Redesigning a nanobody against an Acinetobacter SH3 domain-containing protein

The nanobody covers a surface of this Acinetobacter SH3 domain-containing protein where tryptophans and other aromatic residues lie among charged and polar side chains, spread over strands and loops. All structures and binding outcomes here are computer predictions from a modelled interface, and none has been measured.

Target sequence: MKFKVIKKYESQYKKPIVVTCGTKIEIGLEDEQWKGWFFCKTHDNRGWIPKQVIDFKSDTEGLIIKDYTAKELDAKKGDLIEKIVELNEWIWGVNQSTLDKGWIPLDVLQKCIEDK

Starting nanobody: QVQLQESGGGLVQAGGSLRLSCAKSGRTLGLNTMGWFRQAPGKEREFVAAIDLPEGITNYADSVKGRFTILRDKGMNTAYLQMNSLEPEDTAVYYCAAAYDFSSTESEYNFWGQGTQVTVSS

Backbone model:
């Protein structure tokens, strides 16, 4: 499924959080605008992690159950993005122009009408 | 793209107070710092204050410590600059900016508002 970028999205996120299955995390606040995204910390990083990859052990502690990175996807207006997965108003996708992968929010995207 | 909109600027007498607001629309997963910079006529733009939105950690320029307070809302998309005990030297265009890393360095800020004028009269 493809989306057209309708607003430029640039990320200079130098150290996105990267976690693997089995990583223990400290769980912070859920984003009130982007429900399902929790601000989490590891021993050497911090970032937003979707609840779908977290096994919540308590209000403040959890275990990662699926490999995840908060890497974001750079895109210019008019680029086409192939969706791999959609979580909590974001997609993990591939920019067809650059072949790069990452997260990009749905609010800068428009779903393409296939065959039209 | 992330867009920043300042509001709350205006004219105030010396010794007075003013609160600026900056609303961030659009989001990145790592864009967690909001800051304020200011530029007086004929001067370089300078750092005023910054806040790390998720944890609330703050930093201030020496010239505003004790007078200005940077605040965040619970939705983590708005920062405020409470300016007390204003002096004529605080007169400037105030810019909201957003960064991935917590910093007082202008070049680390990736997104900028258009600015709001603050004028402090004697």
């Amino acid at each position: 499924m493809k989306f057209k970028v309708i607003k430029k999205y640039e990320s200079q996120y130098k150290k996105p959080i990267v976690v693997t299955c089995g990583t223990k995390i400290e769980i912070g606040l859920e984003d009130e605008q982007w429900k399902g995204w929790f601000f989490c910390k590891t021993h050497d990083n911090r970032g937003w992690i979707p609840k779908q990859v977290i096994d919540f052990k308590s209000d403040t502690e959890g275990l990662i159950i699926k490999d995840y990175t908060a890497k974001e996807l750079d895109a210019k207006k008019g680029d086409l993005i192939e969706k791999i997965v959609e979580l909590n108003e974001w997609i993990w996708g591939v920019n067809q122009s650059t072949l790069d992968k990452g997260w990009i929010p749905l609010d800068v995207l428009q779903k393409c009408i296939e065959d039209k | 793209q992330v867009q920043l909109q300042e509001s709350g600027g205006g004219l105030v007498q010396a010794g007075g107070s003013l609160r600026l607001s900056c609303a961030k629309s659009g989001r990145t997963l790592g864009l967690n710092t909001m800051g304020w910079f200011r530029q007086a006529p004929g001067k370089e733009r300078e750092f005023v204050a910054a806040i790390d939105l998720p944890e609330g950690i703050t930093n201030y320029a020496d010239s505003v410590k004790g007078r200005f307070t940077i605040l965040r809302d619970k939705g983590m998309n708005t920062a405020y600059l409470q300016m007390n005990s204003l002096e004529p030297e605080d007169t400037a265009v105030y810019y909201c900016a957003a960064a991935y890393d917590f910093s007082s360095t202008e070049s680390e800020y990736n997104f900028w508002g258009q600015g709001t004028q603050v004028t402090v009269s004697s």

Numbering runs sequentially along each chain, without an antibody scheme. Edits are always to the binder, whose three recognition loops are CDR1, CDR2 and CDR3. Each mutant is built on and compared with the current lead, initially the starting nanobody.

The first mutant combines R27→A in CDR1 with D52→Q in CDR2. R27 forms a salt bridge with target D31, packs against W34 and W90, and makes a backbone hydrogen bond to Y9, while D52 pairs with target R46. The predicted effect is strongly negative, and no reliable pose emerges. Removing two charge pairs at once is a plausible cause.

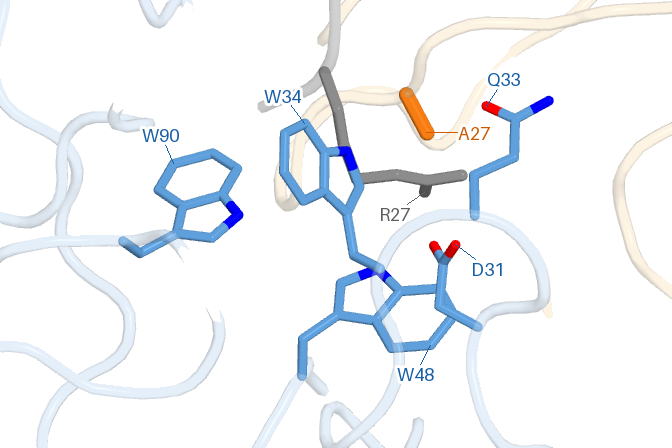
R27→A near target D31, W34 and W90, with the old side chain gray, the new one orange and target residues blue. Throughout, dashed lines are the polar contacts of just the one model drawn; a bond that most other predictions lack is treated as absent in the text.

Next come G26→R in CDR1 and Y100→H in CDR3. G26 only grazes target D107, and Y100 lies against target S11, Q12 and Y13, hydrogen bonding to the Q12 backbone. This pair is predicted to be very helpful, and the mutant becomes the current lead. R26 reaches far enough to pair with target D107 and rest on Y9. The smaller H100 keeps the backbone bond and adds another to target S11. Both gains may contribute, apparently outweighing a few contacts lost by binder R27 and M76.

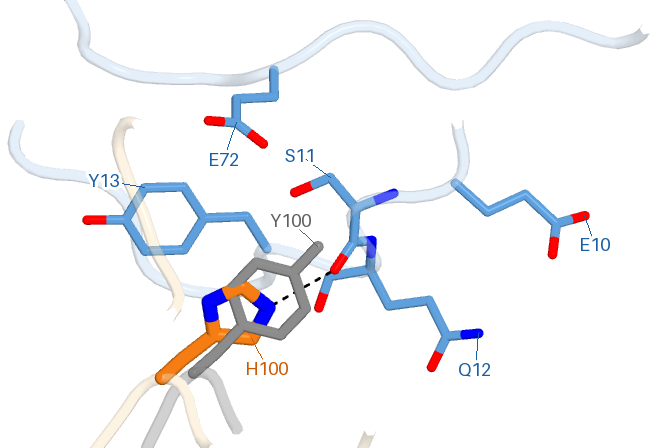
Y100→H beside target S11, Q12 and Y13.

L29→I and E55→D are tried together. In CDR1, L29 sits among target W37, W48, W90 and W103, with a backbone hydrogen bond to E72. In CDR2, E55 touches target F39 and pairs with K41 and R46. The edits are predicted to be very harmful, leaving no dependable pose. Isoleucine branches nearer the backbone and aspartate is shorter, so either could spoil the fit despite its familiar chemistry.

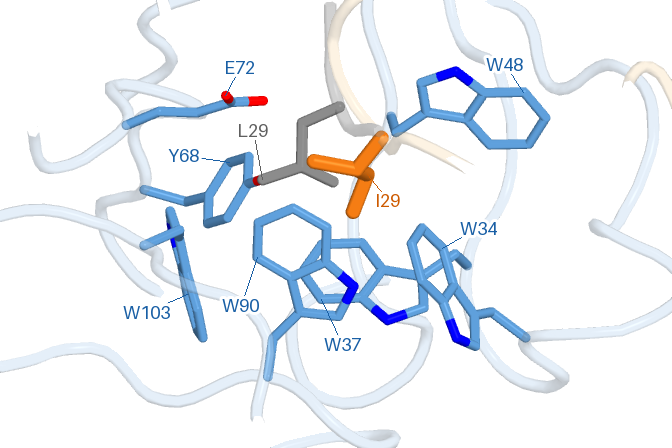
L29→I among target W37, W48, W90 and W103.

Another mutant makes L29→W at that same tryptophan cluster, plus N32→D, at a CDR1 residue that hydrogen bonds to target W48. The predicted effect is positive, and both edits carry forward. The pose shifts, and binder G30 loses its bond to target E72. W29 now packs against target Y13, W34, W37, W48 and W90 and hydrogen bonds to D31, while binder D32 pairs with target R46. A broad indole ring with an NH donor seems suited to this aromatic, acid-edged pocket, though the new salt bridge may share the credit.

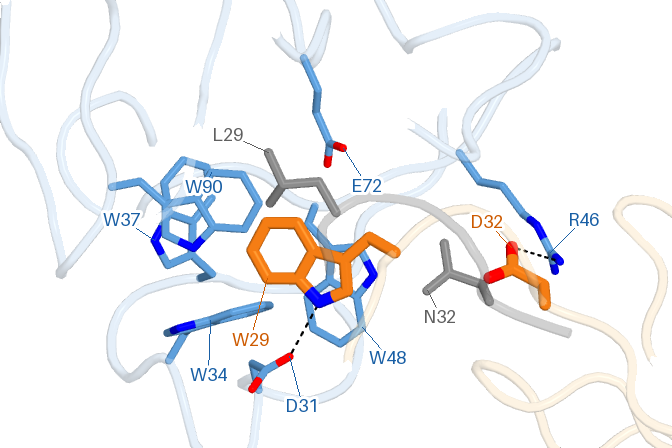
L29→W and N32→D with target D31, W34, W37, R46, W48 and W90.

R27→S, W29→Y and D101→Y follow. R27 pairs with target D31 and touches Q33 and W34, W29 fills the pocket, and D101 in CDR3 pairs with target K14. Together they are predicted to be severely harmful, and the model cannot place the binder reliably. Two salt bridges and the indole go at once, so no single cause stands out.

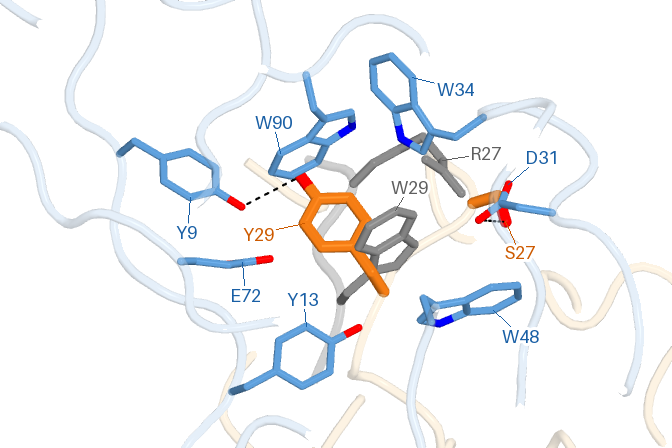
W29→Y and R27→S near target Y13, D31, W34, W48 and W90.

L31→H and P54→Y alter a CDR1 leucine resting on target Q12 and a CDR2 proline resting on target F39. A large negative effect is predicted, with no trustworthy pose. Proline may shape its loop as well as touch the ring, although the histidine could equally be responsible.

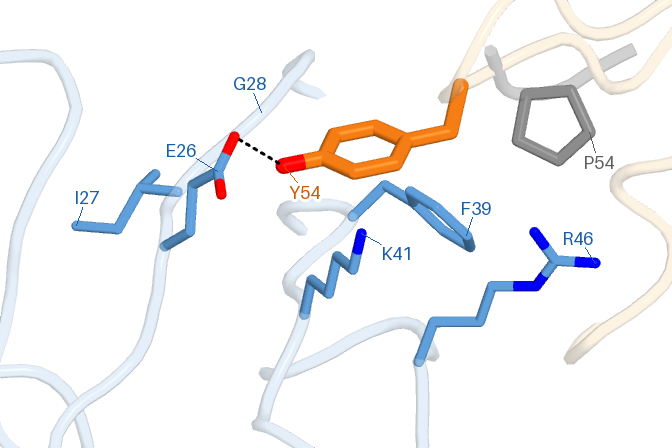
P54→Y near target F39, K41 and R46.

With T28→Y and D52→Y, tyrosines replace a CDR1 contact with target Q12 and a salt bridge to target R46. This mutant is predicted to be harmful. Y28 adds packing against target Y9, but Y52 offers R46 only a hydrogen bond, and binder D32 and E55 also lose their salt bridges to that arginine. Disruption of this acidic cluster probably outweighs the extra packing.

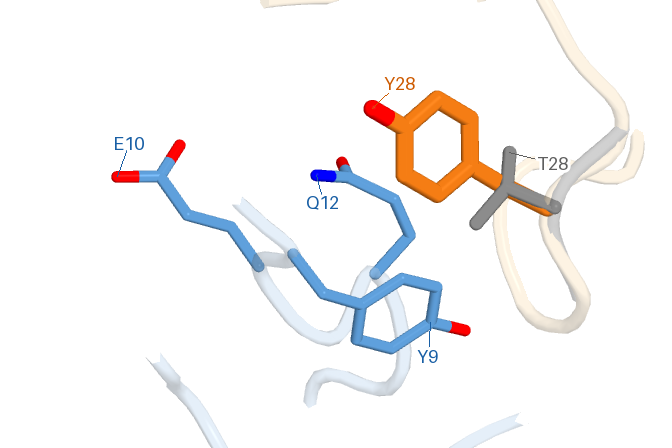
T28→Y beside target Y9, E10 and Q12.

G56→L changes a CDR2 residue with no steady target contact, and D101→E lengthens the partner of target K14. The combination is predicted to be harmless but no improvement, so the current lead stays. Neither new side chain holds a contact, which suggests that the K14 salt bridge is dispensable.

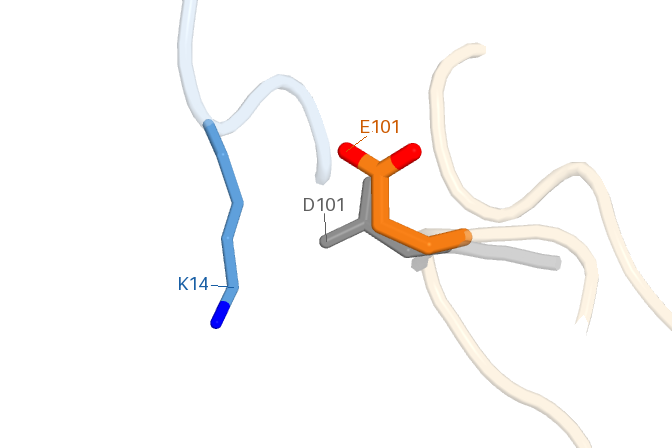
D101→E near target K14.

G56→L returns alongside T28→I and F102→L in CDR3. Of the old residues, only T28 keeps a contact, with target Q12. The set is predicted to be helpful, and all three edits enter the current lead. I28 still rests on Q12, and neither leucine engages the target. Elsewhere, binder K74 gains a salt bridge to target E32, and binder Q1 a hydrogen bond to the backbone of target E10. The benefit may be indirect, since contacts at the edited sites do not explain it.

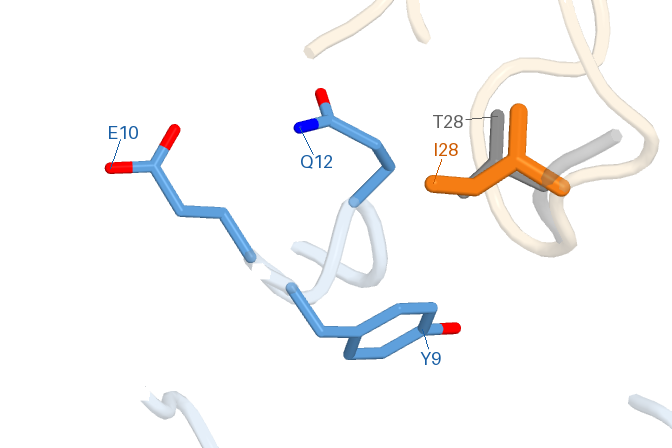
T28→I beside target Y9, E10 and Q12.

R26→G and P54→V replace the arginine that meets target Y9 and D107 and the proline on target F39. The predicted effect is sharply negative, without a credible pose. Glycine cannot supply the salt bridge, but position 26 also holds glycine in the starting design, which does dock, so the valine may matter too.

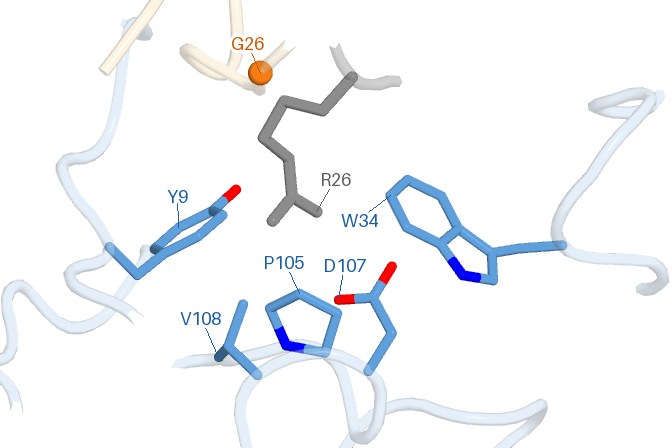
R26→G overlaid on the current lead's pose, near target Y9 and D107.

I28→K is paired with D52→Y, changing contacts with target Q12 and R46, respectively. This is predicted to be highly harmful. K28 adds contacts with target Y9 and the E10 backbone, and Y52 packs against target F39 and R46 and hydrogen bonds to the latter. However, binder D52, D32 and K74 all give up salt bridges. Although binder D101 picks up R46, both tyrosine mutants suggest that this arginine prefers an acid at position 52.

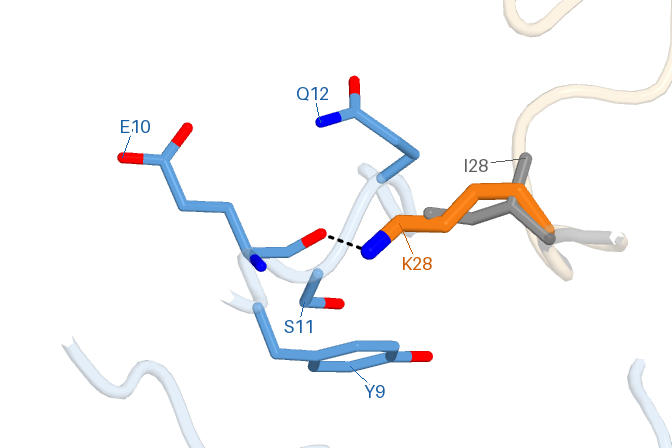
I28→K beside target Y9, E10 and Q12.

In R26→I with L31→R, the old residues touch target Y9 and D107, and target Q12, respectively. The prediction is strongly negative, and the binder finds no settled placement. Isoleucine cannot pair with D107, and a long, charged arginine may fit poorly where leucine lies.

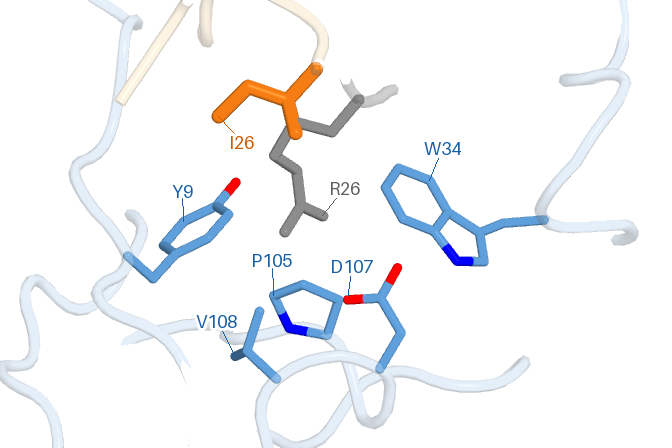
R26→I overlaid on the current lead's pose, near target Y9 and D107.

I28→L, L31→F and P54→R change two residues on target Q12 and the one on target F39. The trio is predicted to be very harmful, again with an unresolved pose. An arginine near target K41 and R46 could be repelled, though the failure of mutants carrying tyrosine or valine here also fits a need for proline's shape.

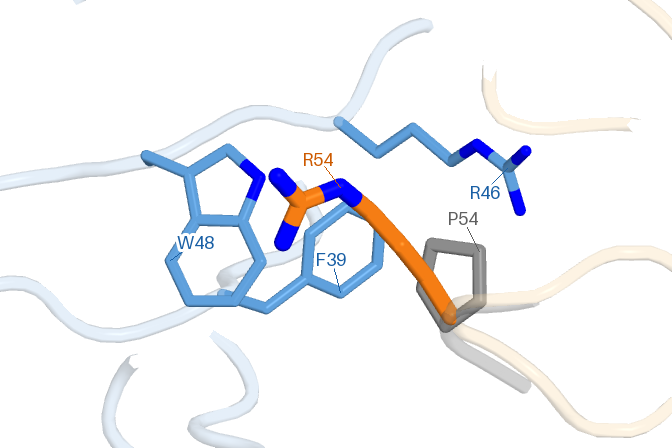
P54→R near target F39, R46 and W48.

R27→K and G30→E both fall in CDR1, where R27 meets target D31, Q33 and W34, and G30 just brushes target Q12 and Y13. The predicted effect is large and negative, with no convincing pose. Lysine keeps the charge but lacks arginine's flat guanidinium group, and glutamate may crowd the space that glycine leaves.

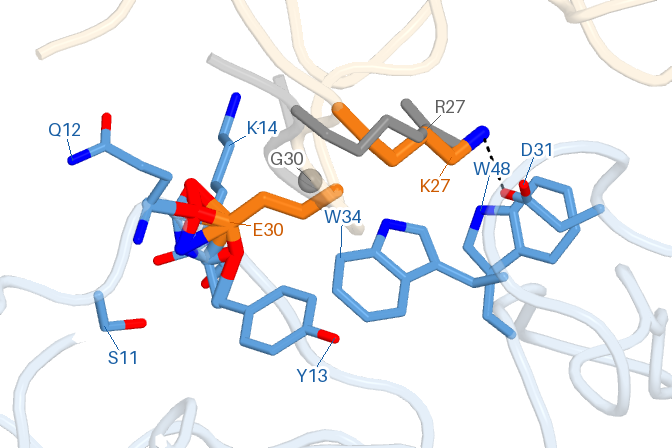
R27→K and G30→E near target Q12, Y13, D31 and W34.

W29→F, P54→V and H100→Y alter the pocket residue, the contact with target F39, and a histidine that now hydrogen bonds to target Q12 and touches K14. They are predicted to be very harmful, and no pose can be trusted. Phenylalanine is smaller than tryptophan and cannot hydrogen bond to target D31, but the other edits confound that reading.

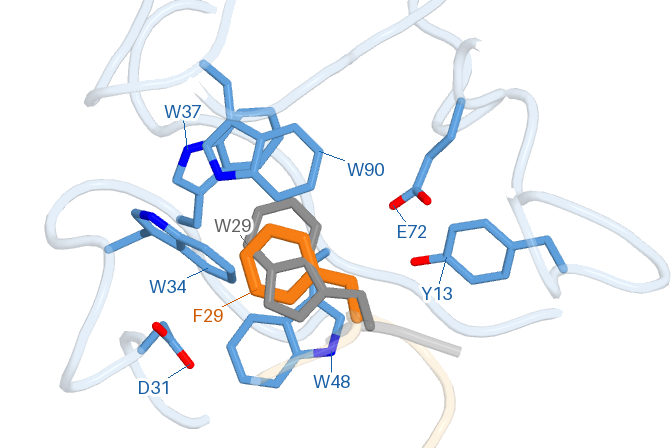
W29→F among target Y13, D31, W34, W37, W48 and W90.

I28→L and H100→D both involve residues lying against target Q12. The predicted effect is heavily negative. L28 keeps that contact, whereas D100 loses the histidine's hydrogen bonds and hardly reaches the target. The binder's K74 salt bridge also disappears. Position 100 is the likelier cause, since both histidine and tyrosine can cover Q12 with a ring.

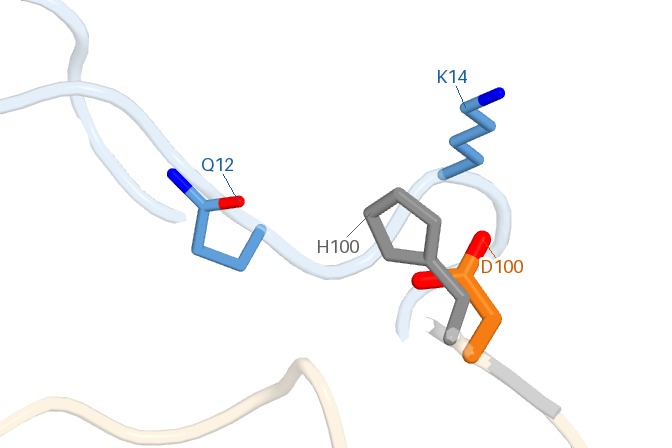
H100→D near target Q12 and K14.

W29→Y and L31→H recur as a pair, replacing the indole in the pocket and the leucine on target Q12. Once more the edits are predicted to be severely harmful, with no reliable pose. Tyrosine may fill the pocket less well, but each edit has appeared only in company, so neither can be singled out.

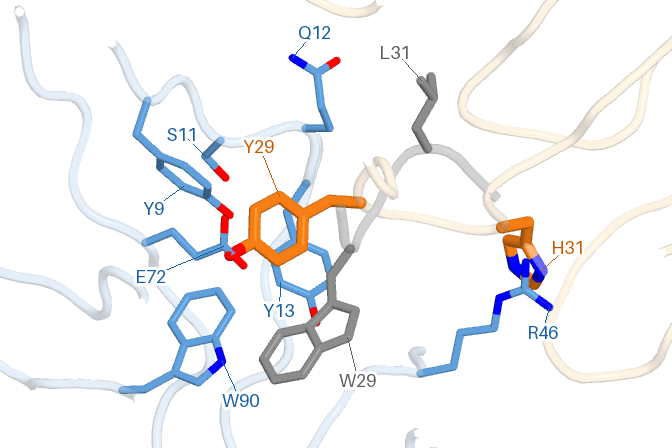
W29→Y and L31→H overlaid on the current lead's pose, near target Q12, Y13 and W90.

G30→T and D101→P replace residues that only skim the target, at Q12 and Y13 and at K14, respectively. A strongly negative effect is predicted. T30 gains packing along target S11 to Y13 and a hydrogen bond to the Q12 backbone, while P101 makes no lasting contact. Binder Q1 loses target E10, and binder R26 leaves target Y9. Losing glycine's flexibility or adding proline's rigidity may displace the loops.

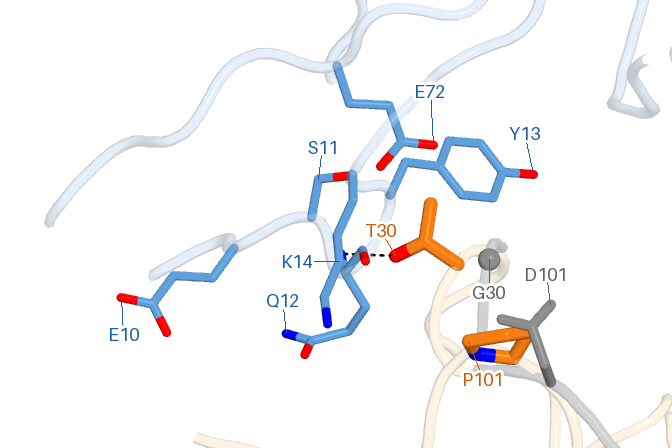
G30→T and D101→P near target S11, Q12, Y13 and K14.

The best design overall carries G26→R, T28→I, L29→W, N32→D, G56→L, Y100→H and F102→L. Its interface is modelled with confidence, and it is predicted to bind far better than the starting nanobody.

Final nanobody: QVQLQESGGGLVQAGGSLRLSCAKSRRIWGLDTMGWFRQAPGKEREFVAAIDLPELITNYADSVKGRFTILRDKGMNTAYLQMNSLEPEDTAVYYCAAAHDLSSTESEYNFWGQGTQVTVSS

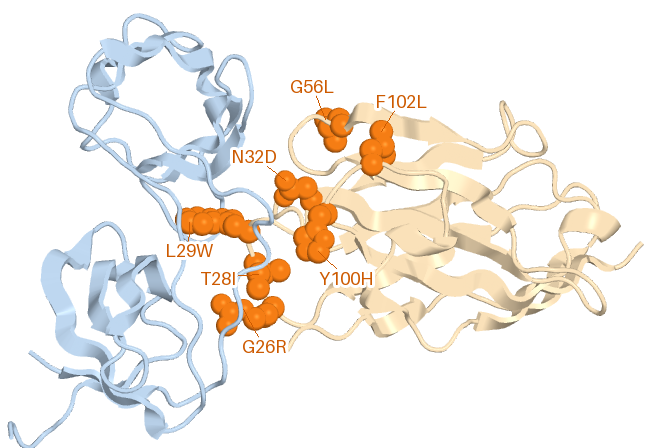
The final complex, with the target pale blue, the binder pale orange and side chains that differ from the start as orange spheres.

For this target, the predictions favor an interface centered on CDR1, with tryptophan at binder position 29 in the aromatic pocket and arginines at 26 and 27 facing target D107 and D31. They favor acids at binder positions 32, 52 and 55 around target R46, proline at 54 against target F39, and binder I28, L31 and H100 around target Q12. Binder positions 56 and 102 make no steady contact and accept leucine.

The predictions argue against removing those charges, putting a smaller ring at 29, or replacing binder G30, L31 or P54, even with similar residues or ones that add contacts. Because every mutant combines edits, these preferences remain inferences for any single position.